# Design review: a nanobody against a VbhA domain-containing antitoxin

Target, an antitoxin VbhA domain-containing protein from Pseudonocardiaceae: MAEKSGPDLAELTQQYRAATAALGEARDALADGIRDAYAAGMRQADIVRGIDHEWSGEYVRKILKADRSEV

Starting binder, a 119-residue nanobody: EVQLVESGGGVVQPGGSLRLSCAASGSISNIRLMAWYRQAPGKQRELVALILPSNRPLSADSVKGRFTISRVNAKDTVYLQMNSLRPEDTALYYCYMFGKRGGERIEYWGQGTLVTVSS

Backbone model:
Amino acid sequence: MAEKSGPDLAELTQQYRAATAALGEARDALADGIRDAYAAGMRQADIVRGIDHEWSGEYVRKILKADRSEV
Amino acid sequence: EVQLVESGGGVVQPGGSLRLSCAASGSISNIRLMAWYRQAPGKQRELVALILPSNRPLSADSVKGRFTISRVNAKDTVYLQMNSLRPEDTALYYCYMFGKRGGERIEYWGQGTLVTVSS
Repeated sequence: MAEKSGPDLAELTQQYRAATAALGEARDALADGIRDAYAAGMRQADIVRGIDHEWSGEYVRKILKADRSEV
Repeated sequence: EVQLVESGGGVVQPGGSLRLSCAASGSISNIRLMAWYRQAPGKQRELVALILPSNRPLSADSVKGRFTISRVNAKDTVYLQMNSLRPEDTALYYCYMFGKRGGERIEYWGQGTLVTVSS
């Protein structure tokens, strides 16, 4: 029966978890890239334009000004 | 010991084009950024364009729409395509790469290639 061979929920859950982890890594890498670009002398407005406004100028500013040992 | 070697500089008329190339003599671990800077006589060195590991190019407003940075993923090679050149683009152009080795930040600079836009 086609229903008995339907989606494996354990496999689908694993796929979902892998995608979520990959997104987290991509977000961290983008934030690091923004910090590296700013340190290299790129202006904030040019950074926001260069990431196609994926993140707002306000959020980019927060990333650049975050006070954290976790940076 | 890795060295950056630029090429492609020269003399060109306003409105012309040049393509700068920069190759690393070996592999650079964990490259975080590749960039082009320029320095005109009597002025401070300024960032022109950079490219991130995701191949995302960013450029300074002064060259937006005219200069394009790109890289070859299989090599530590970066290019700067310069179109619609103006006399104010005359400068010594430096290749720059930044990477990490063992957690240590390591910067590499090229010797520079001269671009002269003569009216």

The site is largely helical. Target A37, A40, M42 and I47 form a nonpolar patch around a short loop at G41 and M42, accompanied by acidic D36 and D46 and basic R49. Binder L50 and L58 in CDR2, along with framework L47, lie against this patch, while binder R32 and L33 in CDR1 and F98 in CDR3 meet target D36.

All structures and binding effects described here are computed predictions, not measurements. Numbering runs sequentially along each chain and follows no antibody scheme. Each round modifies the baseline, the best design up to that point.

## Round 1: L to M at position 58

Binder L58 rests against target M42, I47 and G50. The methionine variant is expected to show stronger binding than the starting design, and it becomes the baseline. M58 touches the same residues, so the contacts alone do not explain the gain. Its longer, unbranched side chain may adapt more easily to this nonpolar surface.

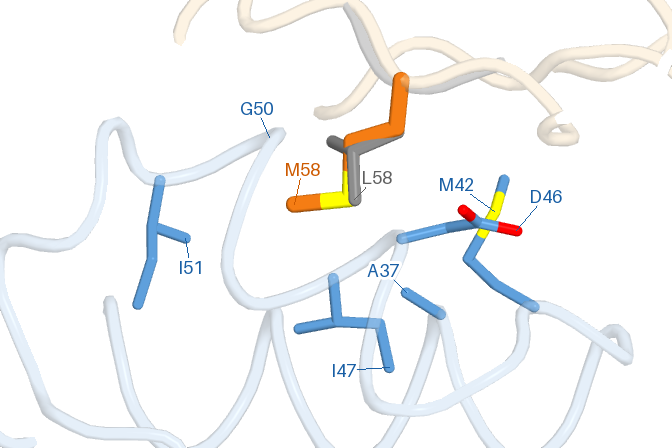
L to M at position 58 near target A37, M42, I47 and G50, with the old side chain gray, the new one orange and target residues blue. Each close-up shows one of several predicted models, with close polar atoms joined by dashes; some don't hold up in repeat predictions, and the text doesn't count them.

## Round 2: G to R at position 102

Binder G102, in CDR3, has no lasting contact with the target. The substitution seems not to matter for predicted binding and is dropped. Arginine finds no stable partner either, which probably leaves its charge unused.

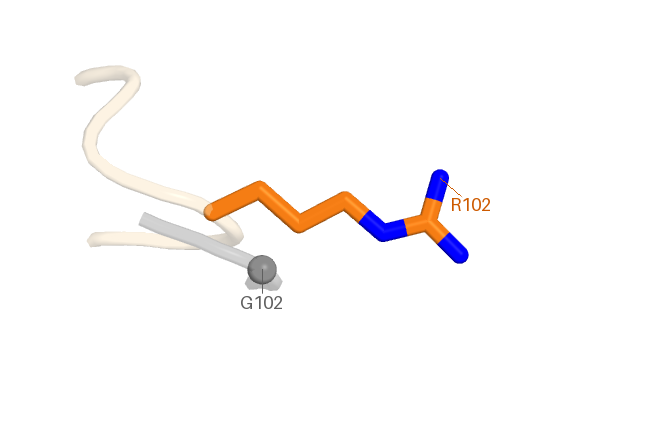
G to R at position 102, with no target residue near enough to draw.

## Round 3: P to K at position 53, F to M at position 98, G to L at position 99

Binder F98 lies against target D36, while P53 in CDR2 and G99 in CDR3 make no regular contact. The prediction for the trio is improved binding, and all three enter the baseline.

M98 keeps the contact with target D36, and K53 and L99 remain unengaged. Binder K100 gains a salt bridge to target D36, perhaps because the substitutions beside it reshape CDR3. The gain cannot be assigned to any one of the three.

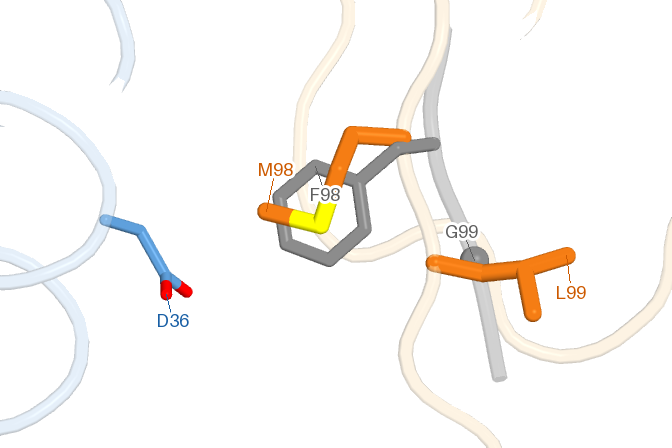
F to M at position 98 and G to L at position 99, with target D36.

## Round 4: R to L at position 56

Binder R56, in CDR2, forms a hydrogen bond to the backbone of target G50. Predicted binding after the substitution is better than that of the baseline, and leucine is kept.

L56 gives up the hydrogen bond and only grazes target L30, G50 and I51. Meanwhile binder M58 exchanges its contact with target G50 for one with A37. A nonpolar side chain plausibly suits these neighbors better, and it may also let M58 settle more favorably.

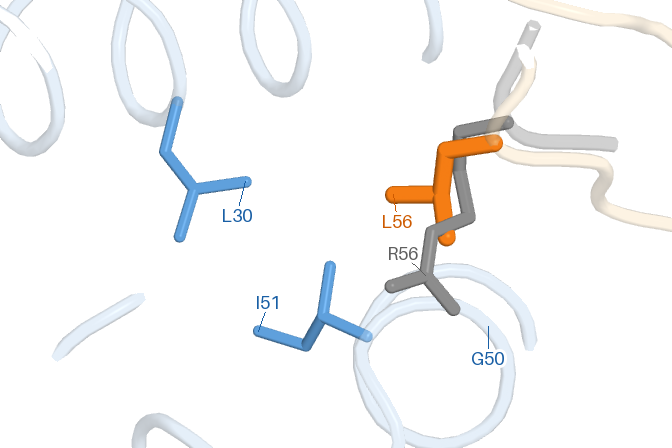
R to L at position 56, beside target L30, G50 and I51.

## Round 5: I to T at position 28

Binder I28, in CDR1, does not engage the target. The threonine variant is expected to bind on par with the baseline and is not kept. T28 is equally uninvolved. Among several shifts elsewhere, binder R105 replaces K100 in a salt bridge to target D36, suggesting that CDR3 has comparable ways to meet this acid.

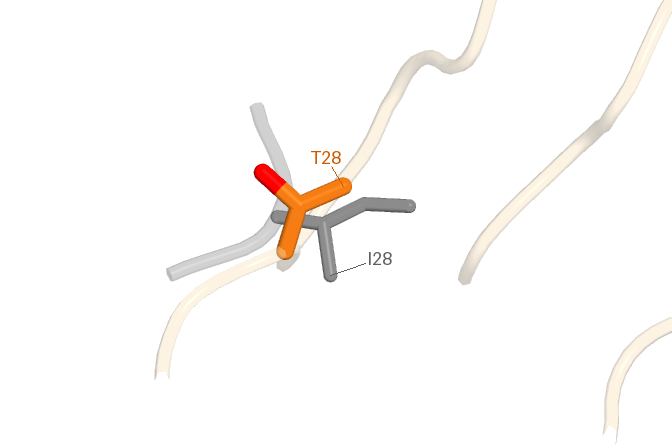
I to T at position 28, with no target residue in drawing range.

## Round 6: G to R at position 102

This substitution returns in a CDR3 that now carries M98 and L99, where G102 still lacks a target partner. Again it seems not to matter for predicted binding, and glycine stays. Even in the altered loop, R102 forms no persistent contact.

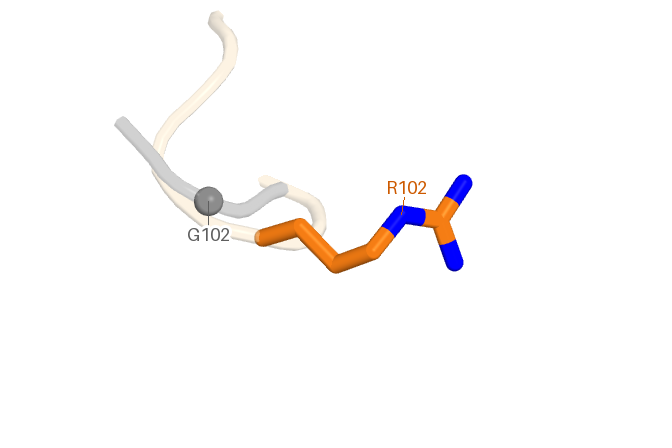
G to R at position 102, with no target residue close enough to appear.

## Round 7: K to P at position 53, M to L at position 58, M to R at position 98

Binder K53 has no regular contact, M58 sits against target A37, M42 and I47, and binder M98 meets target D36. The modelled result is impaired binding, so the baseline stands.

L58 touches target M42 and G50 but loses A37 and I47. Binder R98 forms a salt bridge to target D36 as binder K100 loses its own. Poorer packing at position 58 would agree with round 1, although the other substitutions may contribute.

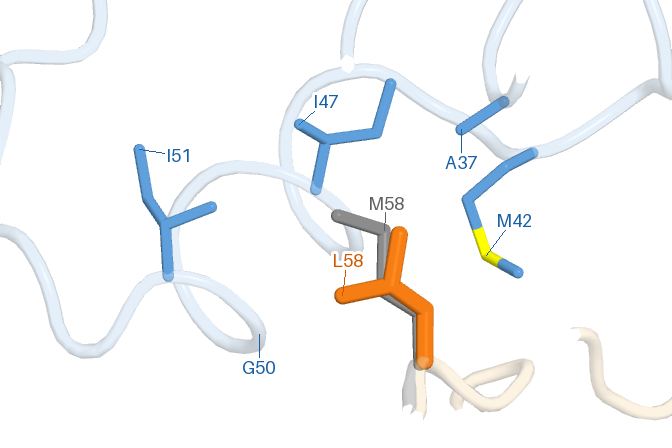
M to L at position 58, with target A37, M42, I47, G50 and I51.

## Round 8: L to W at position 50, M to I at position 58, S to Q at position 59

Binder L50 and M58 share target A37 and M42, with M58 also reaching target I47. Binder S59 makes a backbone hydrogen bond with target R49. Predicted binding after these CDR2 substitutions is far worse than that of the baseline, and none is kept.

The variant yields no reliable bound arrangement, so its contacts are unknown. Bulky tryptophan beside a branched isoleucine could crowd the patch, but the individual effects cannot be separated.

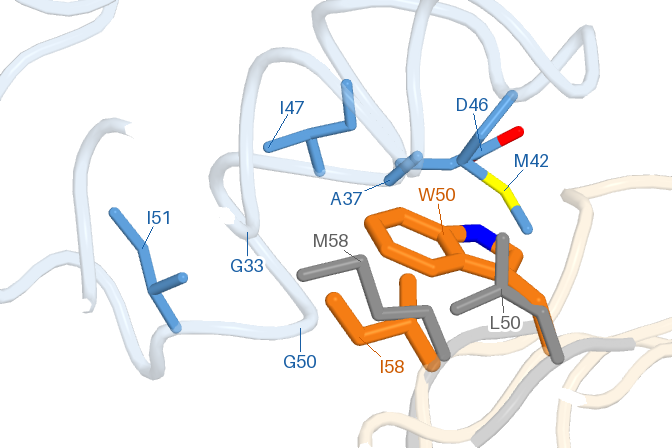
L to W at position 50 and M to I at position 58, overlaid on the earlier design's pose near target A37, M42 and I47.

## Round 9: L to N at position 50

Binder L50, which contacts target A37 and M42, now changes alone. The asparagine variant is expected to show binding on par with the baseline, and leucine stays. N50 only brushes the same residues. Close nonpolar packing here therefore appears dispensable, at least with a replacement of similar size.

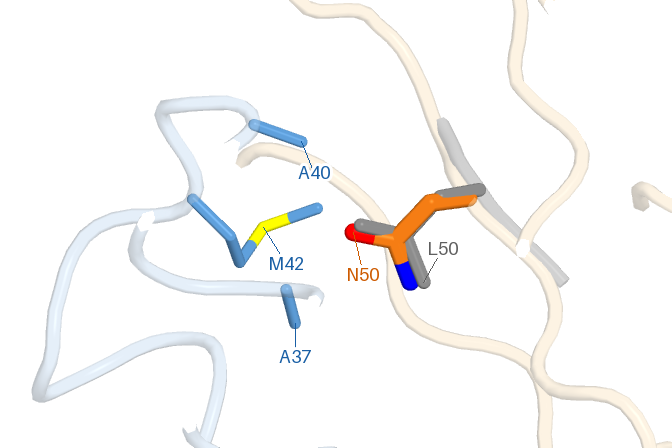
L to N at position 50, near target A37, A40 and M42.

## Round 10: I to V at position 106

Binder I106, in CDR3, makes no sustained target contact. Shortening it seems to have no bearing on predicted binding, and the baseline is unchanged. V106 also stays unengaged. The salt bridge from binder K100 to target D36 disappears without evident cost, which argues against its being essential.

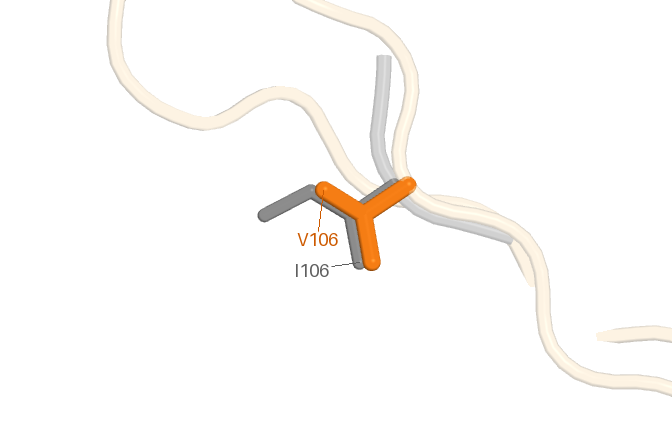
I to V at position 106, with the target too distant to draw.

## Round 11: L to H at position 56

Binder L56 lightly touches target L30, G50 and I51. The prediction for histidine is greatly impaired binding, so leucine remains.

H56 makes a hydrogen bond to the backbone of target G50, as arginine does, and binder M58 moves from target A37 back to G50. Binder L47 loses target A40, and binder S59 loses its bond to target R49. Both polar residues at position 56 thus fare worse than leucine, possibly because this hydrogen bond comes with a poorer fit nearby.

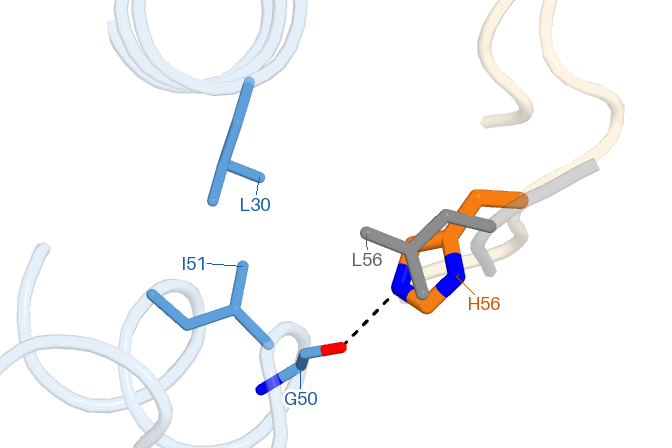
L to H at position 56, beside target L30, G50 and I51.

## Round 12: M to L at position 58, M to L at position 98, G to N at position 102

Binder M58 covers target A37, M42 and I47, binder M98 touches target D36, and binder G102 has no partner. Computed binding after the substitutions is worse than that of the baseline, and they are discarded.

L58 again trades target A37 and I47 for G50, binder L98 only skims target D36, and N102 remains free. Binder L33 also loses target A40, and the K100 salt bridge breaks. Branched leucine may follow these surfaces less closely than methionine, though neither position is isolated here.

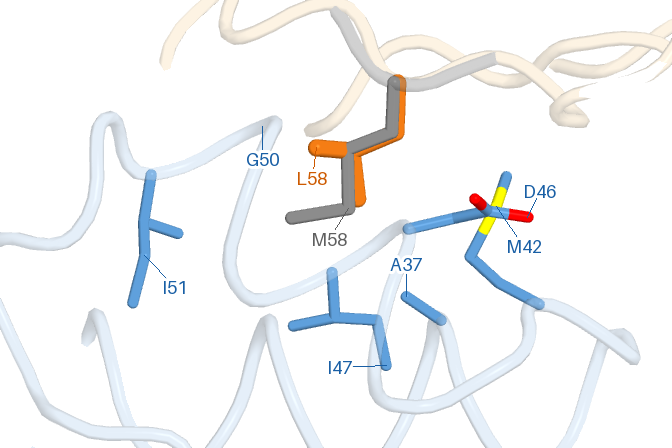
M to L at position 58, among target A37, M42, D46, I47 and G50.

## Round 13: S to T at position 29, M to L at position 58, I to V at position 106

Binder S29, in CDR1, and I106 lack stable contacts, whereas M58 lies on target A37, M42 and I47. This variant is expected to bind more weakly than the baseline and is set aside.

T29 and V106 gain no partners, and L58 again holds only target M42 and G50. Binder L47 loses target A40, and binder R105 takes over the K100 salt bridge. Position 58 is the likeliest cause, since V106 alone is neutral in round 10, but T29 is not tested separately.

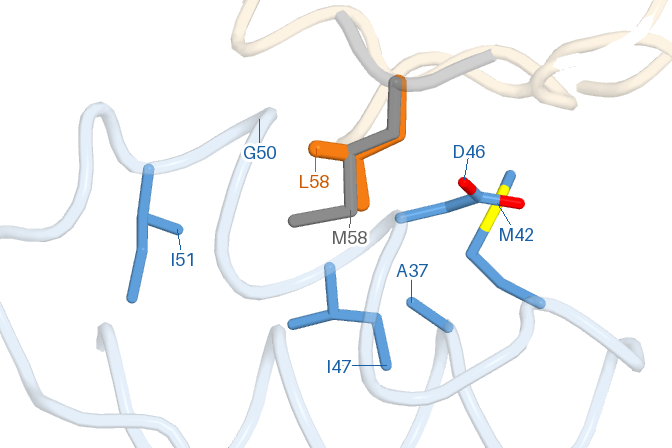
M to L at position 58, facing target A37, M42, I47 and G50.

## Round 14: L to F at position 50, L to P at position 56, M to R at position 98

Binder L50 meets target A37 and M42, binder L56 grazes target L30, G50 and I51, and binder M98 contacts target D36. The combination seems to hurt predicted binding severely and is not adopted.

No dependable complex emerges from which to read contacts. As in round 8, an aromatic ring at position 50 may be too large, but proline could also distort CDR2, and the share of R98 is unknown.

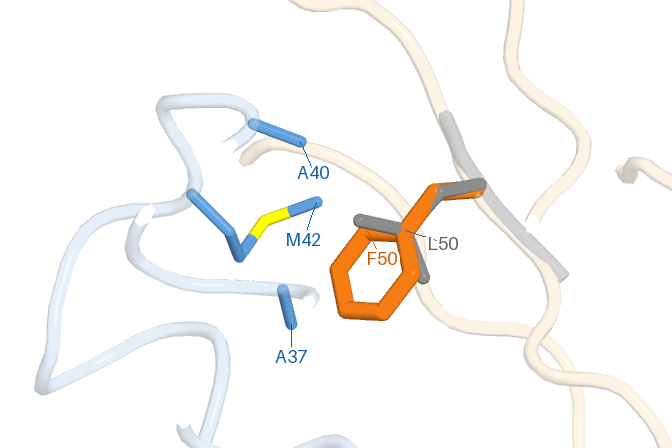
L to F at position 50, overlaid on the earlier design's pose near target A37, A40 and M42.

## Round 15: M to L at position 58, M to L at position 98, R to Y at position 105

The two binder methionines contact the nonpolar patch and target D36, respectively. Binder R105, in CDR3, brushes target D36, A39 and A40. The modelled result is sharply impaired binding, and the baseline holds.

Y105 gains a hydrogen bond to target D36 and lies against D36 and A39. However, binder L58 loses target A37 and I47, and binder L98 makes only glancing contacts. Framework L47 loses target A40 and G41, while framework D61 swaps its backbone bond with target D46 for a salt bridge to R49. The new polar contacts apparently cannot offset the lost packing.

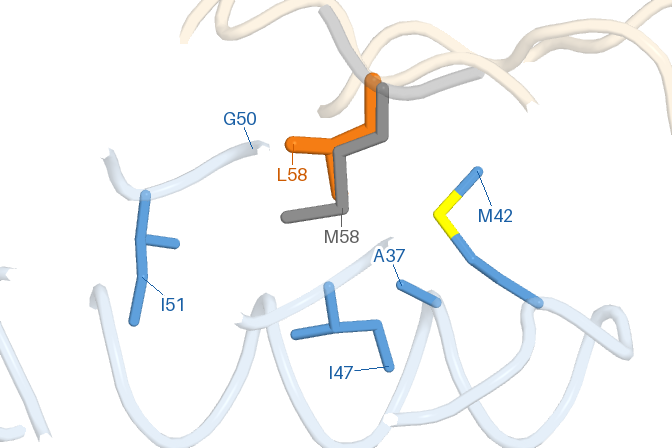
M to L at position 58, alongside target A37, M42, I47, G50 and I51.

## Round 16: R to K at position 105

Binder R105 has only faint contact with target D36, A39 and A40. Predicted binding with lysine is on par with that of the baseline, so arginine stays. K105 retains the charge but makes no consistent contact, suggesting that those light touches contribute little.

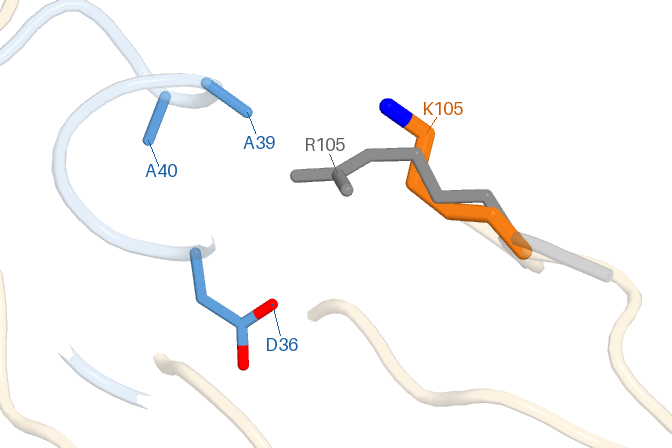
R to K at position 105, near target D36, A39 and A40.

## Round 17: R to K at position 32, L to N at position 50, R to S at position 105

Binder R32 forms a salt bridge with target D36, binder L50 rests on target A37 and M42, and binder R105 skims target D36, A39 and A40. The variant is expected to show weaker binding than the baseline and is dropped.

K32 bridges to both target D32 and D36, and binder L56 closes on target I51, but N50 makes only light contact and S105 has no steady partner. Since N50 alone is neutral, the loss may come from replacing R32, removing the charge at position 105, or the combination. The contacts do not settle which.

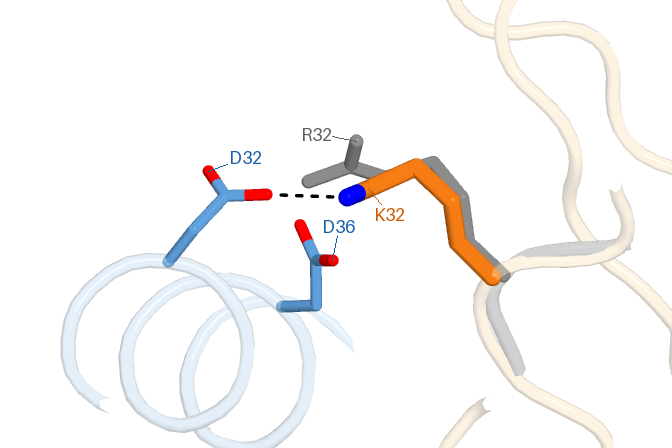
R to K at binder position 32, with target D32 and D36.

## Round 18: E to R at position 104

Binder E104, in CDR3, has no lasting target contact. The prediction for this charge reversal is unaltered binding, and glutamate stays. R104 finds no partner either, so extra positive charge seems of little use this far from the target's acids.

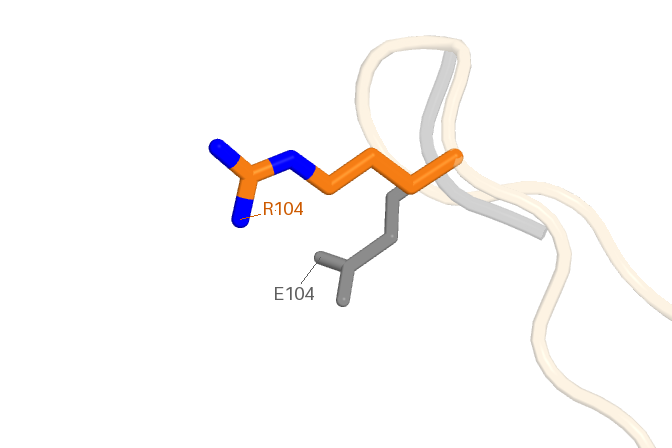
E to R at position 104, with no target residue near enough to show.

## Round 19: L to A at position 33

Binder L33, in CDR1, lies across target D36 and A40, one helical turn apart. Predicted binding with alanine is far worse than that of the baseline, and leucine is retained.

A33 no longer holds either contact. Binder L47 loses target A40, binder L50 loses target M42, and binder D61 loses its backbone bond to target D46. New contacts from binder Y96 to target A40 and from binder R105 to target A39 do not compensate. Leucine probably fills a space that helps seat the wider interface.

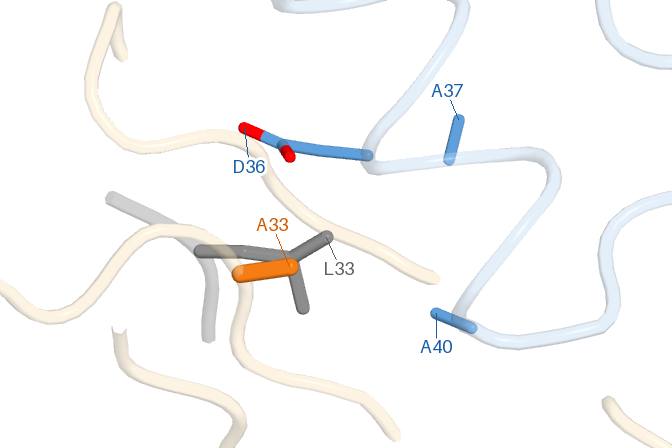
L to A at binder position 33, with target D36, A37 and A40.

## The resulting design

The best design is the baseline established in round 4: EVQLVESGGGVVQPGGSLRLSCAASGSISNIRLMAWYRQAPGKQRELVALILKSNLPMSADSVKGRFTISRVNAKDTVYLQMNSLRPEDTALYYCYMMLKRGGERIEYWGQGTLVTVSS

It carries P to K at position 53, R to L at position 56, L to M at position 58, F to M at position 98 and G to L at position 99. Its predicted binding is far better than that of the starting nanobody, and its interface is modelled with moderate confidence.

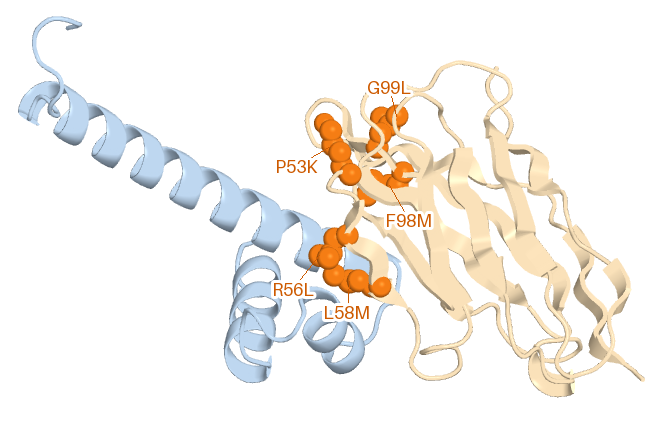
The whole final complex, with the target pale blue, the binder pale orange and side chains that differ from the start as orange spheres.

## What this target wants from a binder

The predictions favor well-fitted nonpolar contact with target A37, A40, M42 and I47. Single substitutions give the clearest evidence: binder position 33 favors the reach of leucine over alanine, position 58 favors flexible methionine over leucine, and position 56 favors leucine over arginine or histidine. Position 50 accepts leucine or asparagine. Aromatic residues there are best avoided, although they appear only alongside other substitutions.

Around target D36, the favored design presents binder R32, M98 and K100. The benefit of M98 is not separated from that of K53 and L99, and the K100 salt bridge appears dispensable. Framework Y37, hydrogen bonded to the backbone of target A40, and framework L47, over target A40 to M42, also belong to the interface but are never varied.

The single substitutions at binder positions 28, 102, 104, 105 and 106 bring no predicted gain. The predictions also disfavor variants that add a hydrogen bond or salt bridge while loosening the packing on the nonpolar patch, so that packing is the first thing to preserve.